# Designing a minibinder for a Saccharospirillaceae lipoprotein

The target is a lipoprotein from Saccharospirillaceae.

Target sequence: MKNFMTLILCTIAFAGCANNSVKDDPLASFHASKPASILVLPVVNKSVDVMAGSSVLTTLPQLLGERGYYVFPVHTVKTLLEMEGLYEAQRVHEQPVETLASLFGADAILYVTVHSWTSKYVLIQTTTEVDLEYIITNRVGEPLYQRRQKLRYTPDSGQSNSLLDQLIVSAISAAVERADPQYIPLTREANARAFITTSNPLPPGPYSLSYEKYYATPKAD

Starting binder: SHHNLIIITYLSGEPIPAEEAMEYVREKLGKKVDYAIEFEDDDGNIAYFVQAKDGDTIYIYIR

This is the structural model for those sequences.
């Protein structure tokens, strides 16, 4: 049933930041902080795959650097943390945030946790899942940006023409996924979805050509 | 060298499995499928990125 009634709305339209009522800025703390550098900590791995943490860690610096942030080199971070007696990512994440920030002179700290990094075999095909949690804080632990990305990759069921070929392909694909390539592309997609292809993407950093334009555009408060 | 991005609203009223999303692309779009990636859209609903073998990408949002 349709009501044929014209509602005349009196709206006050403002260009830019001219909306005078309180506007919610979902990234208000990030915009106030404007970090220039990001410390990417060793990745906490809660999955059963022992390679997940180091594999995810390798996918992050290029994305953040291309977004315009200075990213502390992974090998430098590892070396300095080990000099402080911190060899395990869980222990690193348990340190006071201000201690970690001061050790490197970092503006922001990225905490990444792998909740899932696994493959399941259904009949003769492999399904791969990653579940990654991303938290960026400022140097005093205020949350600036938080995302969770759970992706499940499923190859098309028609990958082979015979049961024997399918068994061989599945065994090879499982070995490859455990060793490297399928997890890495899926993790890169999760990172892109967390930081780039989302409704409130990671703001560009000061080394991006977009930085000055981005922060010149009016925002809520 | 150019590939299409196709966006579909799939009207099932409930989440669908990855095989159903890939079957839609095969049957309704007539494309060979490489894989599907299940993800969560901005509203918290399950959605699919389907990669066709011709290089086209198909996003399926379930409503």
């Amino acid at each position: 049933m349709k009501n044929f009634m014209t509602l005349i709305l009196c709206t006050i339209a403002f260009a830019g930041c001219a909306n005078n009522s309180v506007k919610d800025d979902p990234l208000a703390s990030f915009h106030a902080s404007k970090p220039a550098s990001i410390l990417v900590l060793p990745v906490v791995n809660k999955s059963v795959d022992v390679m997940a943490g180091s594999s995810v860690l390798t996918t992050l610096p290029q994305l953040l650097g291309e977004r315009g942030y200075y990213v502390f080199p992974v090998h430098t971070v590892k070396t300095l943390l080990e000099m402080e007696g911190l060899y395990e990512a869980q222990r690193v994440h348990e340190q006071p945030v201000e201690t970690l920030a001061s050790l490197f002179g970092a503006d922001a700290i990225l905490y990444v946790t792998v909740h899932s990094w696994t493959s399941k075999y259904v009949l003769i095909q492999t399904t791969t899942e990653v579940d990654l949690e991303y938290i960026i804080t400022n140097r005093v632990g205020e949350p600036l940006y938080q995302r969770r990305q759970k992706l499940r990759y499923t190859p098309d069921s028609g990958q082979s023409n015979s049961l024997l070929d399918q068994l061989i392909v599945s065994a090879i694909s499982a070995a490859v996924e455990r060793a490297d390539p399928q997890y890495i592309p899926l993790t890169r997609e999760a990172n892109a979805r967390a930081f780039i292809t989302t409704s409130n993407p990671l703001p560009p950093g000061p080394y991006s050509l977009s930085y000055e334009k981005y922060y010149a555009t009016p925002k809520a408060d | 060298s150019h590939h299409n991005l196709i966006i579909i609203t799939y009207l099932s009223g409930e989440p669908i499995p990855a095989e159903e999303a890939m079957e839609y692309v095969r049957e309704k779009l007539g494309k060979k499928v490489d894989y599907a990636i299940e993800f969560e859209d901005d509203d918290g609903n399950i959605a699919y990125f389907v990669q066709a073998k011709d290089g086209d990408t198909i996003y399926i949002y379930i409503r």

All structures and binding outcomes here are computed predictions, and none has been measured.

## The binder's second strand and nearby loops

Q: What do the binder mutations Glu38Tyr and Glu40Ala do in trial 1?

A: The variant is far less likely to bind, by the model, so the starting design remains the baseline. Glu38, in the second strand, had a backbone hydrogen bond and a salt bridge with target Arg152, while Glu40 had no steady contact. Tyrosine cannot form that salt bridge, which may matter, but the variant has no reliable pose to inspect.

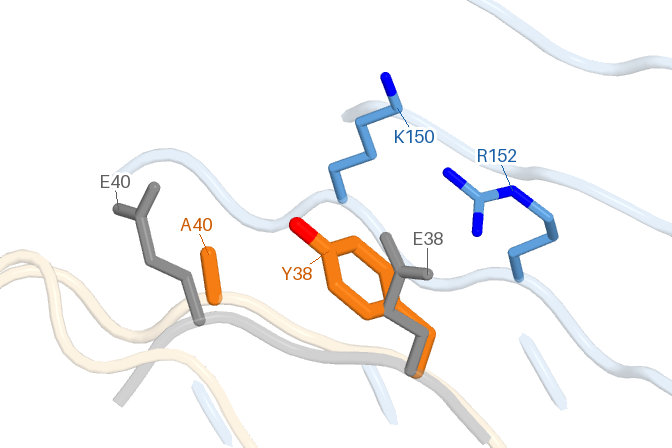
Glu38Tyr and Glu40Ala near target Lys150 and Arg152, with old side chains gray, new ones orange and target residues blue. Throughout, dashed lines are the polar contacts of just the one model drawn; some don't hold up in repeat predictions, and the text doesn't count them.

Q: Trial 2 pairs Glu14Lys with Asp34Leu. What follows?

A: This is a better predicted binder and becomes the baseline. Loop position 14 has no steady target contact either way, and strand position 34 keeps its backbone hydrogen bond with target Asp156. Removing negative charge near that aspartate might help, though neither mutation is tested alone.

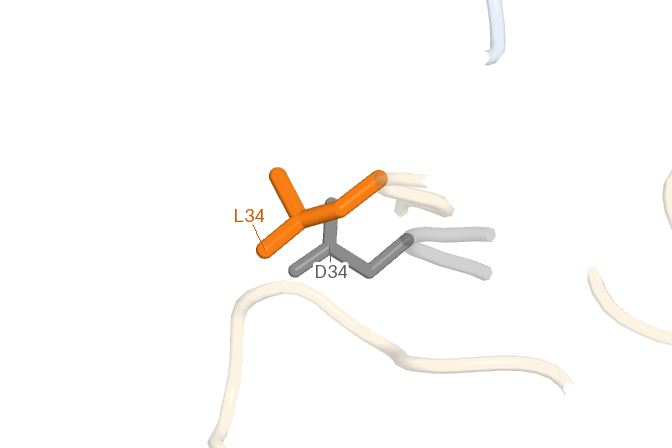
Asp34Leu, with no target residue close enough to draw.

Q: How do Thr9Pro and Asn45Tyr, in the first and third strands, fare in trial 3?

A: The design is predicted to bind more tightly, and both mutations are carried forward. Neither position holds a contact with the target, so the effect seems indirect. Binder Asp42 gains hydrogen bonds to target Thr198 and Ser199, and binder Phe39 now rests against Leu151. Meanwhile, binder Met22 and Ile37 lose their packing with target Thr154 and Tyr153, respectively.

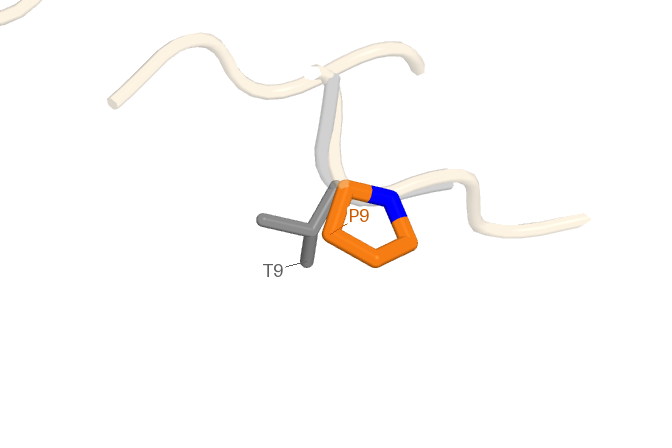
Thr9Pro, with the old binder laid onto the new pose and no target residue near enough to show.

Q: What happens in trial 4, with Glu38Tyr and Asp42Asn?

A: Predicted binding weakens, and the baseline stays. Tyr38 keeps the backbone bond to target Arg152 but replaces the salt bridge with packing. In the loop, Asn42 leaves target Thr198 and Ser199 for Gln146, Arg147 and Arg148. Binder Ile37 and Glu40 also pick up contacts, but these apparently do not make up for what the two acidic side chains supplied.

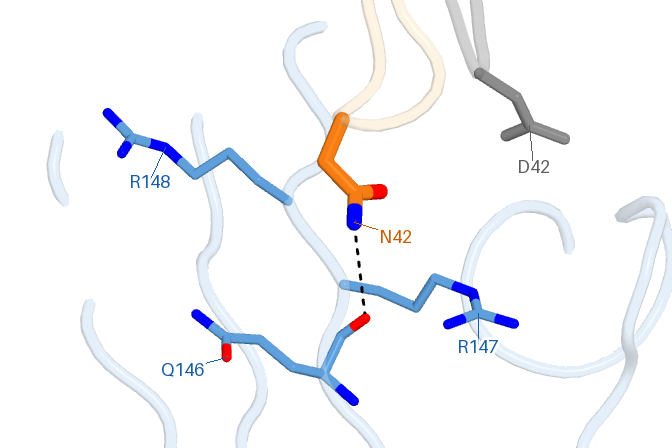
Asp42Asn beside target Gln146, Arg147 and Arg148, with the old binder laid onto the new pose.

## The helix and the sheet

Q: Trial 5 introduces Glu19Gln and Phe39Pro. How does the model respond?

A: It rates the variant a far poorer predicted binder, with no dependable pose, and both mutations are dropped. Helix residue Glu19 sat near the like charge of target Asp156, so a neutral glutamine seems harmless. Proline is the likelier cause: it removes the ring that lay against target Leu151 and Arg193, and it tends to disrupt strands.

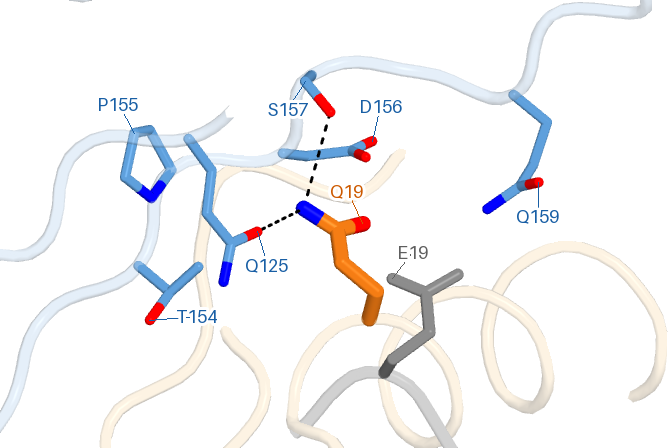
Glu19Gln with target Gln125, Thr154, Pro155, Asp156, Ser157 and Gln159.

Q: What comes of Ala36Glu with Gln51His in trial 6?

A: Binding becomes far less likely, by the model, and the baseline is unchanged. Ala36 made a backbone hydrogen bond with target Thr154, whereas Gln51, in the third strand, had no steady contact. A larger, charged residue at 36 may crowd the strand pairing, but without a trustworthy pose this is conjecture.

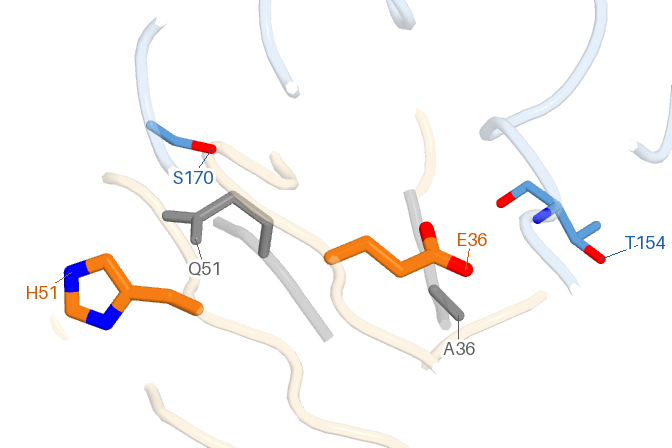
Ala36Glu and Gln51His near target Thr154 and Ser170, with the variant laid onto the earlier design's pose.

Q: Trial 7 makes one mutation in the third strand, Phe49Lys. What is the result?

A: The variant is predicted to bind more tightly and takes over as the baseline. Phe49 only grazed Glu189 and Arg193 on a target helix. Lysine lies against Glu189 and forms a salt bridge with it, so a long, positive side chain appears to suit this spot. Binder Met22 also regains its contact with target Thr154.

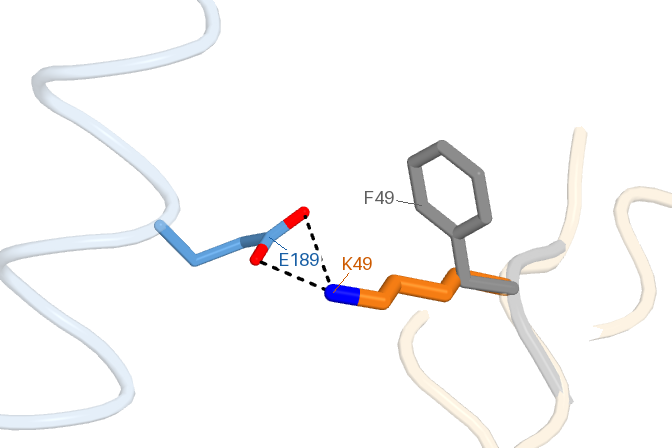
Phe49Lys beside target Glu189, with the old binder laid onto the new pose.

Q: What does Ala36His do alone in trial 8?

A: It gives a poorer predicted binder and is not kept. His36 retains the backbone bond to target Thr154 and adds packing there. However, binder Ala18 loses contact with Thr154, and binder Met22 with both Thr154 and Asp156. The ring probably displaces the binder's helix, suggesting that position 36 needs to be small.

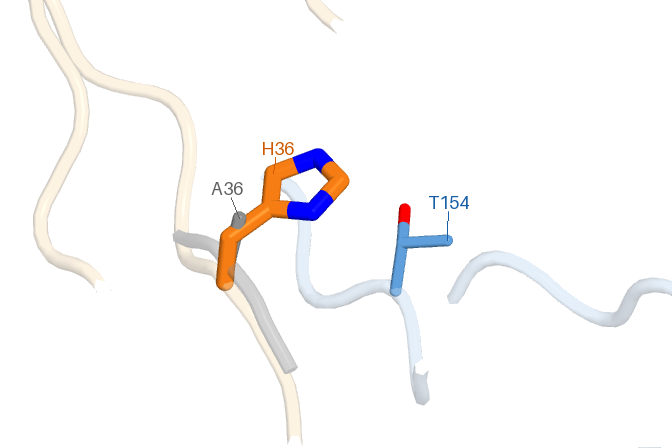
Ala36His next to target Thr154.

Q: And Tyr24Glu, in the binder's helix, in trial 9?

A: This variant is less likely to bind, by the model, so Tyr24 stays. Neither side chain has a steady target contact, yet binder Met22 loses target Thr154 and binder Val33 loses Asp156. The tyrosine may help hold the helix and following loop in place.

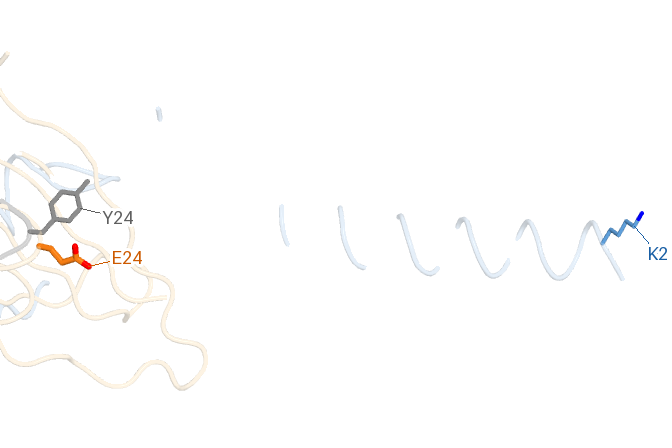
Tyr24Glu with target Lys2.

## Side chains along and around the paired strand

Q: Trial 10 combines Leu34Ala and Tyr35Trp. Where does that leave the design?

A: Predicted binding is about the same, and the baseline is retained. Ala34 still makes the backbone bond to target Asp156, which needs no particular side chain. Trp35 sits against target Tyr153 as the tyrosine did, so either aromatic ring seems acceptable.

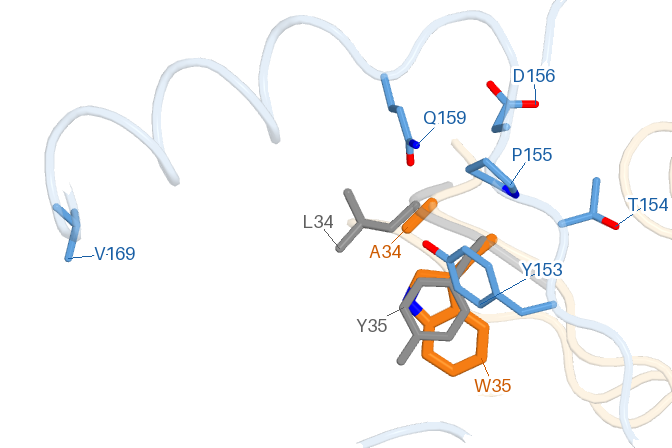
Tyr35Trp and Leu34Ala with target Tyr153, Thr154, Pro155, Asp156, Gln159 and Val169.

Q: How do Ile7Arg and Phe39Ala fare in trial 11?

A: The pair is predicted to bind more weakly and is discarded. Ala39 still touches target Leu151 but no longer reaches Arg193, as the phenylalanine ring did. That is a plausible cost, although Arg7, with no steady target contact, could also unsettle the binder's first strand.

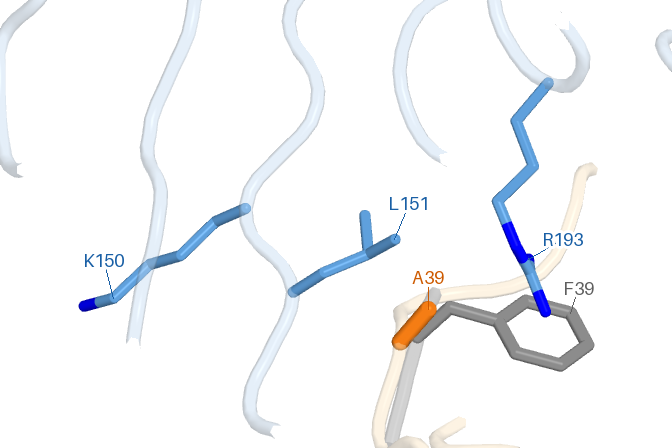
Phe39Ala near target Lys150, Leu151 and Arg193.

Q: What is the effect of Glu38Arg and Asp41Asn in trial 12?

A: The result is a poorer predicted binder, leaving the baseline in place. In this baseline, Glu38 shows only its backbone bond to target Arg152. Arg38 keeps that bond but brings two positive charges together, which is probably unfavorable. Position 41 only brushes target Arg193 either way, and binder Met22 loses target Thr154.

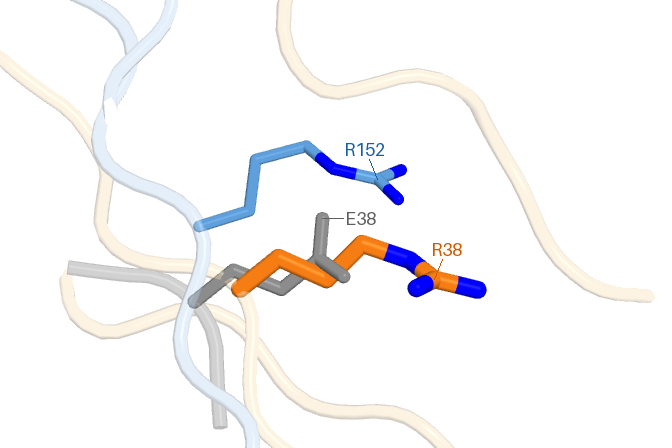
Glu38Arg beside target Arg152.

Q: Trial 13 tries Ile7Val with Glu38Tyr. What happens?

A: The model finds binding less likely, and neither mutation is adopted. Position 7 again has no steady target contact. Tyr38 keeps the backbone bond and leans on target Arg152, while binder Met22 loses target Thr154. Every replacement of Glu38 so far has accompanied a setback, which suggests an acid suits this site, though each came with a second mutation.

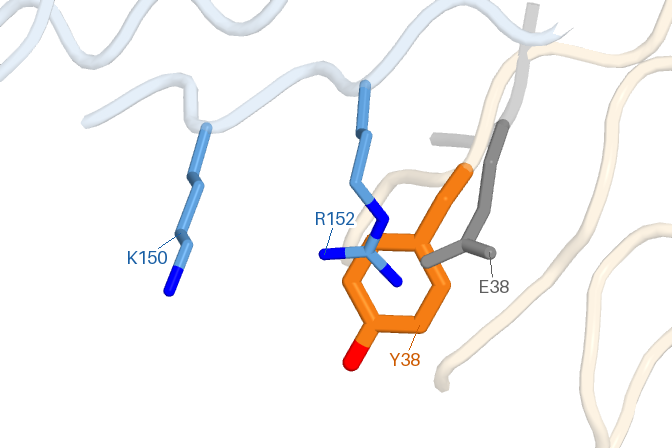
Glu38Tyr near target Lys150 and Arg152.

Q: What do Pro9Ile and Leu11Lys, both in the first strand, do in trial 14?

A: They yield a poorer predicted binder, so the baseline stands. Neither position has a steady target contact before or after, and the contacts do not explain the decline.

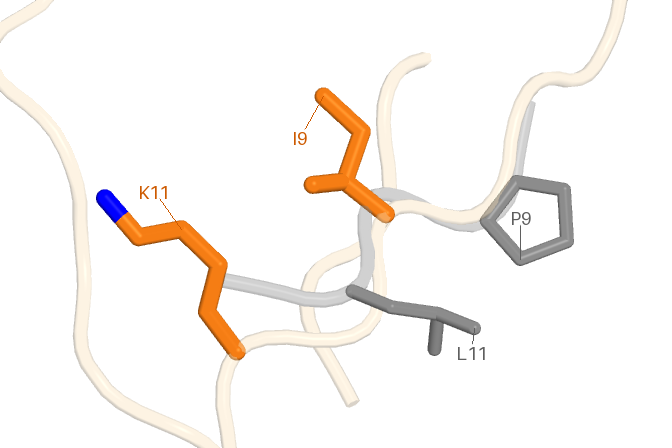
Pro9Ile and Leu11Lys, with the old binder laid onto the new pose and no target residue within drawing range.

Q: How does the loop mutation Val33Ala fare in trial 15?

A: The variant is about as likely to bind, by the model, and Val33 is kept. Valine packed against target Asp156, whereas alanine only skims Asp156 and Gln159. This packing appears to contribute little.

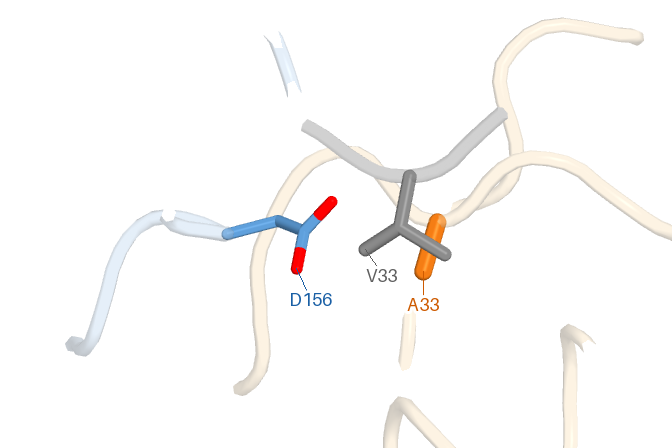
Val33Ala beside target Asp156.

## The whole interface

The best design comes from trial 7 and carries Thr9Pro, Glu14Lys, Asp34Leu, Asn45Tyr and Phe49Lys. It is a far better predicted binder than the start, and its interface is modelled with confidence.

Final binder: SHHNLIIIPYLSGKPIPAEEAMEYVREKLGKKVLYAIEFEDDDGYIAYKVQAKDGDTIYIYIR

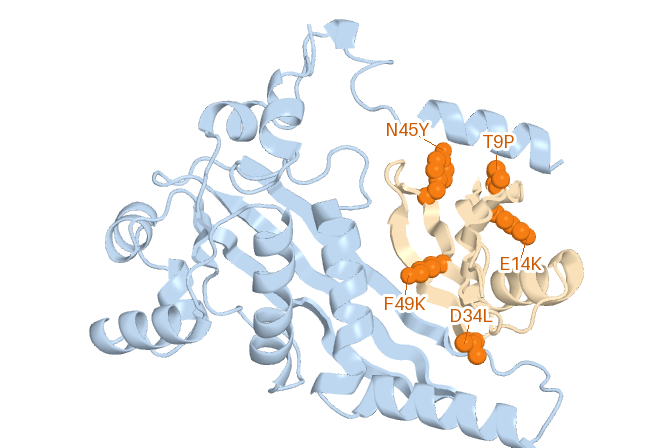
The final complex, with the target pale blue, the binder pale orange and side chains that differ from the start as orange spheres.

The predictions favor a binder strand whose positions 34, 36 and 38 make backbone hydrogen bonds with target Asp156, Thr154 and Arg152. Along it, they favor leucine or alanine at 34, an aromatic ring at 35 against target Tyr153, a small residue at 36 and probably glutamate at 38. Hydrophobic Ile37 covers target Leu151 and Leu186, while Phe39 spans Leu151 and Arg193.

On one side, binder Ala18 and Met22 meet target Thr154, and binder Arg26 forms a salt bridge with Asp156. Elsewhere, the predictions favor aspartate at 42 for target Thr198 and Ser199 and, most clearly, lysine at 49 for Glu189. They argue against bulk at 36 and, less directly, against positive charge at 38 and proline or alanine at 39. Residues away from the interface, such as binder Tyr24, also deserve care, since changing them can weaken predicted binding.